The binder, a nanobody, covers a short helix and its neighbouring loops on endodeoxyribonuclease RusA from Planctomycetia. The helix presents a largely nonpolar face, while the loops carry both acidic and basic side chains.

Target sequence: MPHLEFTVDGPPVSNQTKDKANLRAWRDAIRSEAARCWAGKAPLKGRLKCTILNFHEGEYASLDDDNMVKPIRDAMNGLIYEDDSQICYSETIHISIDAPIRIRRASPILLAAYSKGDEFLYIRIDDLPDFLQLPQ

Starting nanobody: QVQLQESGGGLVQPGGSLRLSCAASGSTYPIDMMGWYRQVPGKERELVATINLKGRTNFADSARGRFTISRGNAKNTVYLQMNNLKPEDTAVYYCWSFLAAGGYQETWGQGTQVTVSS

Folding the sequences together gives this model.
Amino acid sequence: MPHLEFTVDGPPVSNQTKDKANLRAWRDAIRSEAARCWAGKAPLKGRLKCTILNFHEGEYASLDDDNMVKPIRDAMNGLIYEDDSQICYSETIHISIDAPIRIRRASPILLAAYSKGDEFLYIRIDDLPDFLQLPQ
Amino acid sequence: QVQLQESGGGLVQPGGSLRLSCAASGSTYPIDMMGWYRQVPGKERELVATINLKGRTNFADSARGRFTISRGNAKNTVYLQMNNLKPEDTAVYYCWSFLAAGGYQETWGQGTQVTVSS
Repeated sequence: MPHLEFTVDGPPVSNQTKDKANLRAWRDAIRSEAARCWAGKAPLKGRLKCTILNFHEGEYASLDDDNMVKPIRDAMNGLIYEDDSQICYSETIHISIDAPIRIRRASPILLAAYSKGDEFLYIRIDDLPDFLQLPQ
Repeated sequence: QVQLQESGGGLVQPGGSLRLSCAASGSTYPIDMMGWYRQVPGKERELVATINLKGRTNFADSARGRFTISRGNAKNTVYLQMNNLKPEDTAVYYCWSFLAAGGYQETWGQGTQVTVSS
């Protein structure tokens, strides 16, 4: 079971945007949904895995990983964890909403957002796995 | 509880066509997504196609271009039109549905056999 999973409407906002009000609103939307799901629990201690799936329109995502990930992880600082340096394992996937995906045994929260047919992000926080598989 | 009943499977020669039907019952809510998976013995079920209430579709690469998926007028029925069938399409085809209302319900049909053989 993850510590936290939730979805937010897309599209994501770039960390490099000149529209700083839009960036603040984006971080606030992430933090608001995370807080609702967290329900007042204390921030996690220790090392974490963060998963971010971006379900986007079109064949290619318009935003690279680094610029998408930073505002999202920053939005959860002091709420889900004290600092995003606790994230030792980061998984980020851009997925065309029209691409073939395996749905079987997917999270019901993810499926509910996916079934709406609009862009969204899925965000998940886990403990680190007991063992990391080194590249073969 | 949503219940699914498939029909339309059978034996067909390579290059032939089949149309699968699936009817959903037991829900007062619109079913958010319906579709088809298939399973070859010894392998996991794999996606064939899905369609949501807005008509947005999701196809496996093996099905794209040869198969089409649609929902009936009341959106409680889903159809899979399979054209240019190949021996590797031989499988049990399962209707699948996802209902978000009422606490998330995933439902599977009992399956219908499709066999593509000369």

All structures are predicted, and effects on binding are computed from them rather than measured. Numbering runs sequentially along each chain, not by an antibody scheme.

At the outset, the binder's Met33, Phe98 and Tyr104 lie against the helix, and its Trp96 rests on target Ile103. CDR2 supplies polar contacts through Asn52, Lys54, Arg56 and Asn58. Each mutant is made from the current lead, initially this design.

## Mutant 1: positions 56 and 98

Modelled with the target, the mutant with lysine in place of Arg56 and valine in place of Phe98 appears a far weaker binder. In the lead, Arg56 forms salt bridges with target Glu57 and Asp98 and hydrogen-bonds to the backbone of Gly117, while Phe98 in CDR3 covers target Leu111 and Ala112. The mutant cannot be placed reliably. Lysine probably cannot hold all of arginine's partners, and valine has less reach than phenylalanine, but either could be responsible.

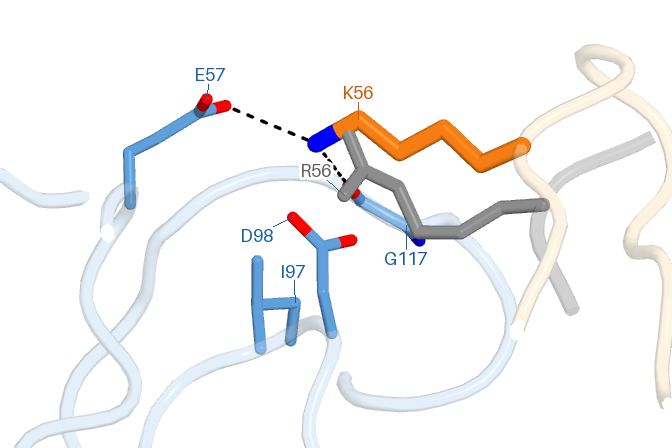
Lysine (orange) in place of Arg56 (gray), with target Glu57, Asp98 and Gly117 (blue). Here and below, any dashes link polar atoms that lie close in one sampled model; some don't hold up in repeat predictions, and the text doesn't count them.

## Mutant 2: positions 58 and 59

Were the binder to take aspartate in place of Asn58 and glycine in place of Phe59, predicted binding would fall sharply. These CDR2 residues originally hydrogen-bond to target Tyr114 and graze Pro100, respectively; afterwards no dependable complex emerges. A negative charge near target Asp98 may be unwelcome, and glycine may loosen the backbone.

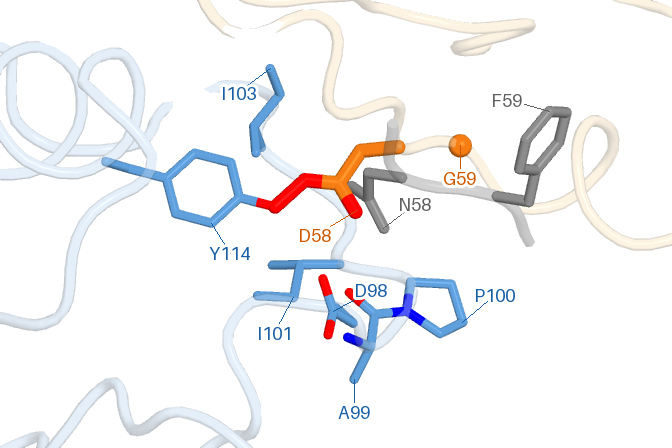
Aspartate in place of Asn58 and glycine in place of Phe59, with target Asp98, Pro100 and Tyr114.

## Mutant 3: positions 33 and 58

Consider asparagine in place of Met33 with methionine in place of Asn58, a pair expected to worsen binding greatly. Met33 in CDR1 had rested on target Tyr114 and Ser115, and the mutant finds no convincing orientation. The exchange puts a polar group at a packing site and removes a hydrogen-bonding amide, and both may matter.

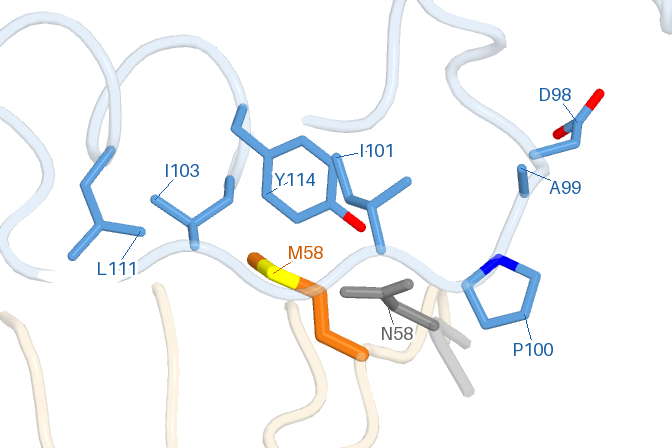
Methionine in place of Asn58, with target Ile101, Ile103 and Tyr114.

## Mutant 4: positions 98 and 104

Calculations indicate that aspartate in place of Phe98, with phenylalanine in place of Tyr104, strongly disfavors the complex. The lead's two rings cover target Pro108, Leu111 and Ala112, whereas the mutant's placement is uncertain. I suspect the aspartate, since burying a charge against a nonpolar surface is costly.

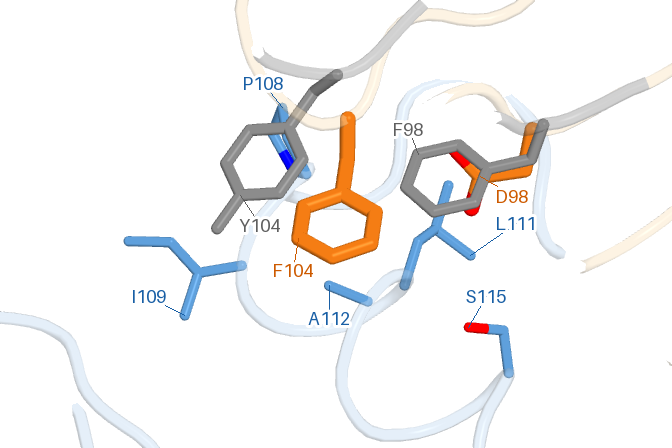
Aspartate in place of Phe98 and phenylalanine in place of Tyr104, laid onto the earlier pose beside target Pro108, Leu111 and Ala112.

## Mutant 5: positions 54 and 59

With histidine in place of Lys54 and tyrosine in place of Phe59, predicted binding is on par with the current lead, which stays. Lys54 had a salt bridge to target Asp118 and a hydrogen bond to the backbone of Lys116; histidine merely brushes the latter residue. Tyrosine grazes target Pro100 as phenylalanine did. The lysine's contacts seem dispensable, perhaps because water competes for them.

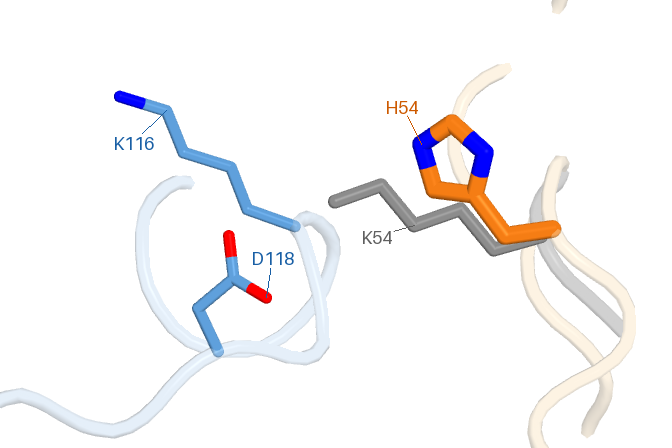
Histidine in place of Lys54, with target Lys116 and Asp118.

## Mutant 6: positions 98 and 100

The mutant with tyrosine in place of Phe98 and glutamate in place of Ala100 is modelled as a much weaker binder. Both original residues meet target Ala112, the alanine only lightly, and no trustworthy arrangement is found for their replacements. A hydroxyl and a carboxylate would probably shed water here without gaining partners.

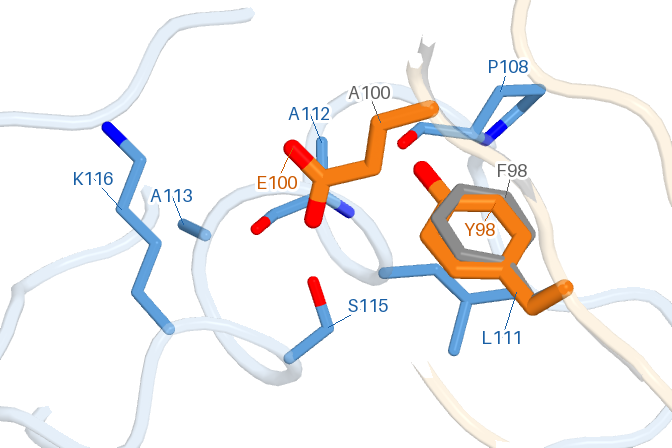
Tyrosine in place of Phe98 and glutamate in place of Ala100, laid onto the earlier pose beside target Leu111, Ala112 and Ser115.

## Mutant 7: positions 104 and 106

Were the binder to carry phenylalanine in place of Tyr104 and glutamine in place of Glu106, computed binding would improve. The ring keeps target Pro108 and Ala112 and adds Ile109. Glu106 had no persistent contact, whereas glutamine lightly meets target Arg104, Ala106 and Leu111. A less polar CDR3 may suit this surface, though the two contributions cannot be separated. This mutant becomes the current lead.

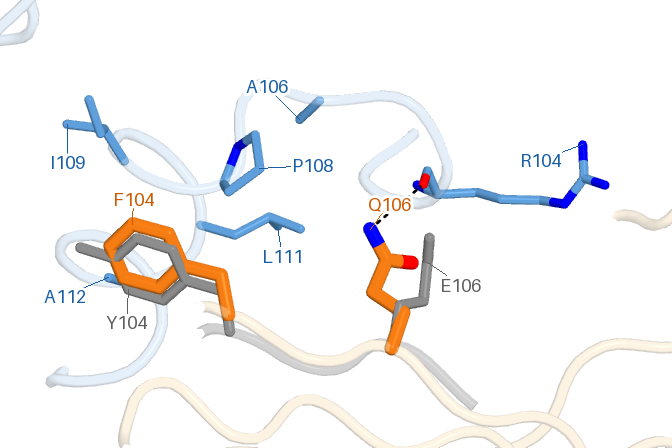
Phenylalanine in place of Tyr104 and glutamine in place of Glu106, with target Arg104, Pro108 and Ile109.

## Mutant 8: position 98

Take histidine in place of Phe98, which is predicted to weaken binding severely. Phenylalanine now spans target Leu111, Ala112 and Ser115, but with histidine the binder has no well-defined placement. This single mutation isolates the position and suggests that a smaller, more polar ring cannot cover the patch adequately.

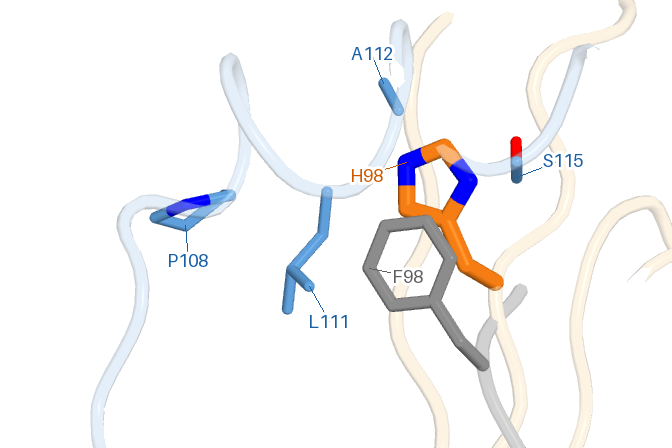
Histidine in place of Phe98, with target Leu111, Ala112 and Ser115.

## Mutant 9: position 59

The calculations show glutamine in place of Phe59 favoring complex formation. Both side chains only skim target Pro100, and the binder's Asn58 actually loses its hydrogen bond to target Tyr114, so the contacts do not explain the gain. The glutamine is carried forward.

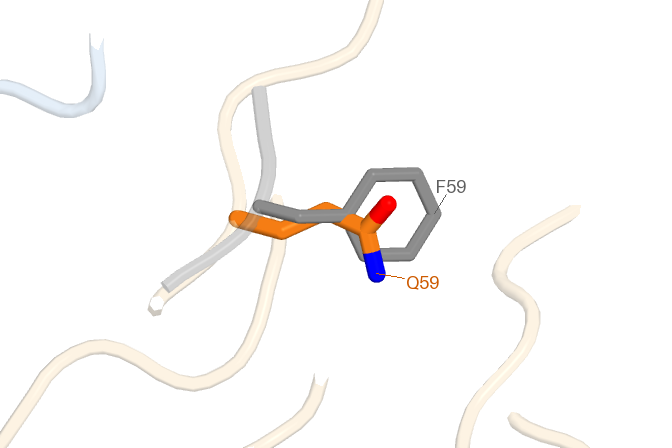
Glutamine in place of Phe59, with no target residue near enough to be drawn.

## Mutant 10: position 33

With isoleucine in place of Met33, modelled binding is far worse than that of the current lead. Methionine lies across target Leu111, Tyr114 and Ser115; isoleucine keeps only Ser115 and picks up Ile103. Elsewhere the binder's Tyr37, Thr50 and Lys54 gain contacts, but these do not compensate. A branched side chain probably cannot follow the helix surface as flexible methionine does.

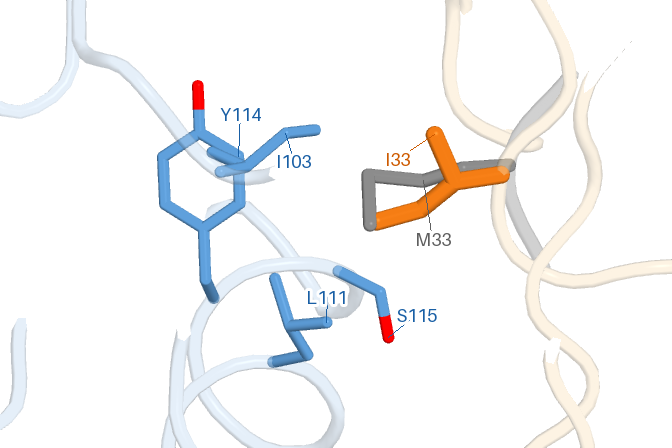
Isoleucine in place of Met33, with target Ile103, Leu111, Tyr114 and Ser115.

## Mutant 11: positions 98 and 104

The mutant with tryptophan in place of Phe98 and leucine in place of Phe104 looks a weaker binder in the model. Tryptophan keeps target Leu111 but trades Ala112 for Pro108. Leucine loses target Ile109 and scarcely reaches Pro108 and Ala112. Both replacements are hydrophobic, so shape seems to count as well.

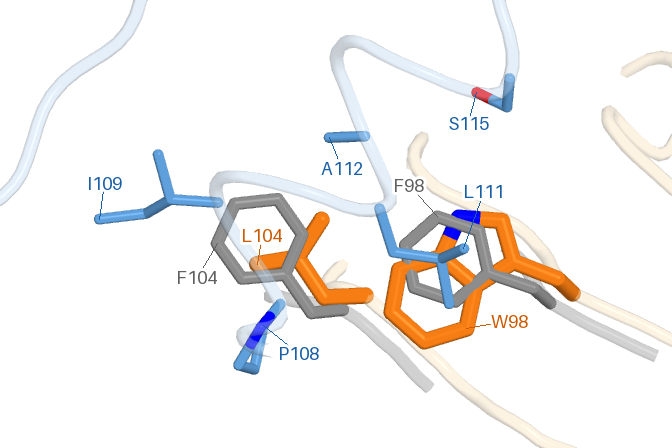
Tryptophan in place of Phe98 and leucine in place of Phe104, with target Pro108, Leu111 and Ala112.

## Mutant 12: position 104

Were the binder to take valine in place of Phe104, predicted binding would hardly change. Of the ring's partners valine retains only target Pro108, while the binder's Phe98 gains contact with target Ser115. A ring at 104 thus seems optional, which casts suspicion on the previous mutant's tryptophan. The lead keeps phenylalanine.

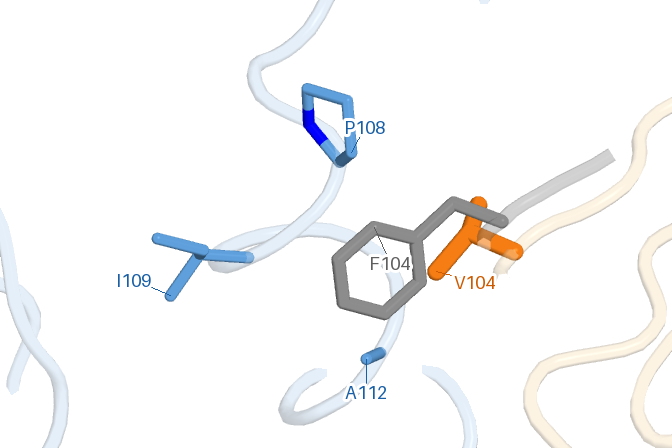
Valine in place of Phe104, with target Pro108, Ile109 and Ala112.

## Mutant 13: positions 56 and 106

Consider tyrosine in place of Arg56 with isoleucine in place of Gln106, which together lower computed binding steeply. In the lead, Arg56 pairs with target Glu57 and Asp98, and Gln106 now hydrogen-bonds to the backbone of target Arg104. The mutant yields no reliable complex, plausibly because tyrosine lacks the charge and isoleucine the amide.

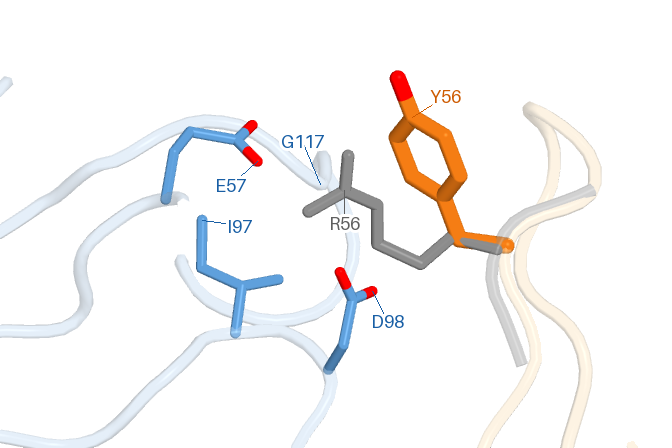
Tyrosine in place of Arg56, laid onto the earlier pose beside target Glu57, Ile97 and Asp98.

## Mutant 14: positions 50 and 52

By calculation, methionine in place of Thr50 with phenylalanine in place of Asn52 heavily disfavors binding. Methionine brushes target Ile103, as threonine did, and also Tyr114. Phenylalanine lies on target Tyr114, Ser115 and Gly117 but forfeits asparagine's hydrogen bond to the Ser115 backbone. The binder's Leu47 and Asn58 gain contacts, while its Tyr37, Lys54 and Arg56 give some up. The added bulk may shift CDR2 out of its fit.

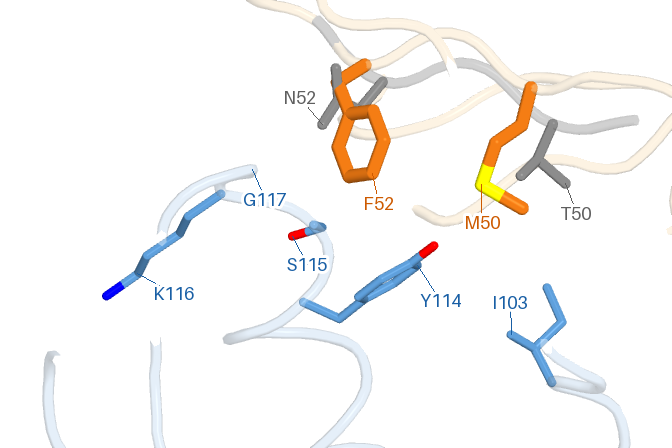
Methionine in place of Thr50 and phenylalanine in place of Asn52, with target Ile103, Tyr114 and Ser115.

## Mutant 15: positions 100 and 105

With valine in place of Ala100 and threonine in place of Gln105, expected binding is better than that of the current lead. Valine settles against target Ala112, which alanine only grazed, and the binder's Phe98 gains target Ser115. Neither residue at 105 makes lasting contact. Fuller packing on the helix is the likelier cause, though threonine could influence the shape of CDR3. Both mutations are kept.

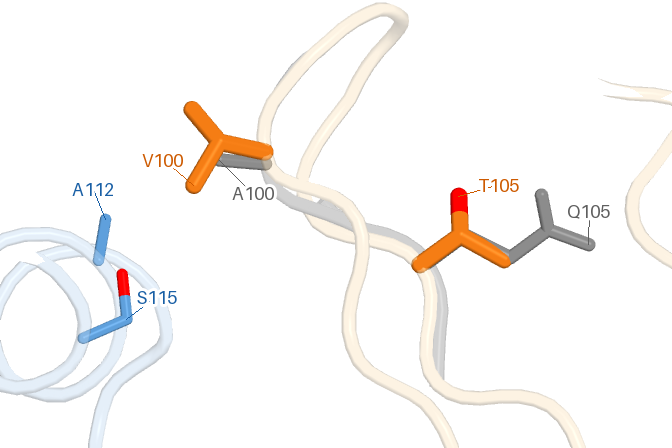
Valine in place of Ala100 and threonine in place of Gln105, with target Ala112 and Ser115.

## Mutant 16: position 56

The mutant with serine in place of Arg56 is, as modelled, a far weaker binder. Arginine's links to target Glu57, Asp98, Ile97 and Gly117 vanish, and serine forms no stable substitute. Farther away, the binder's Phe98 loses target Ser115, and its Gln106 loses the bond to target Arg104. The arginine apparently helps seat the whole interface.

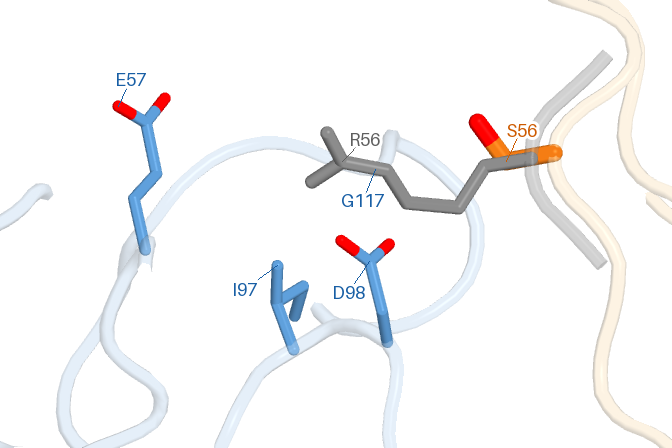
Serine in place of Arg56, with target Glu57, Ile97, Asp98 and Gly117.

## What the target wants

The best design is mutant 15, which differs from the start by Gln59, Val100, Phe104, Thr105 and Gln106. It is predicted to bind far better than the starting nanobody, with a confidently modelled interface.

Final sequence: QVQLQESGGGLVQPGGSLRLSCAASGSTYPIDMMGWYRQVPGKERELVATINLKGRTNQADSARGRFTISRGNAKNTVYLQMNNLKPEDTAVYYCWSFLVAGGFTQTWGQGTQVTVSS

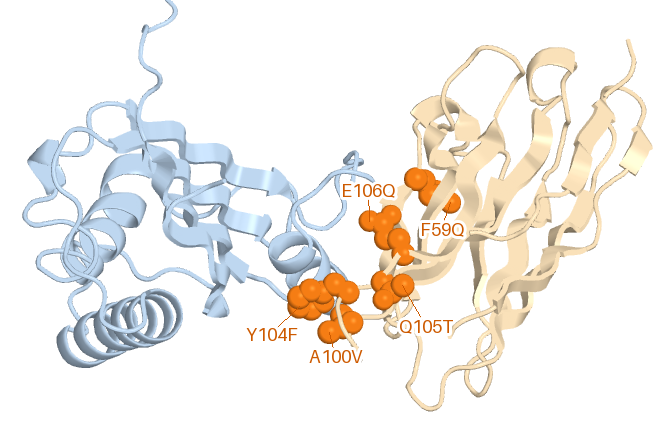
The final complex, with the target pale blue, the binder pale orange and side chains that differ from the start as orange spheres.

The predictions favor three binder anchors, each supported by a single mutation: arginine at 56 to bridge target Glu57 and Asp98, phenylalanine at 98 over target Leu111 and Ala112, and flexible methionine at 33 against target Leu111, Tyr114 and Ser115.

Paired mutations lend weaker support to a small hydrophobic side chain at binder position 100, and to amides at 52 and 106 that can bond to the target's backbone. Position 104 accepts phenylalanine or valine, the salt bridge from 54 seems optional, and glutamine is preferred to phenylalanine at 59 for no evident reason. In the final model the binder's Trp96 covers target Ile103, its framework Tyr37 and Trp108 rest on target Arg104, and its Glu44 pairs with target Arg105, though none of these was mutated.

The predictions argue against charged or more polar side chains at binder position 98, isoleucine's branching at 33, combined bulk at 50 and 52, and giving up the arginine at 56. They favor close nonpolar packing along the helix, held in register by polar contacts at either end.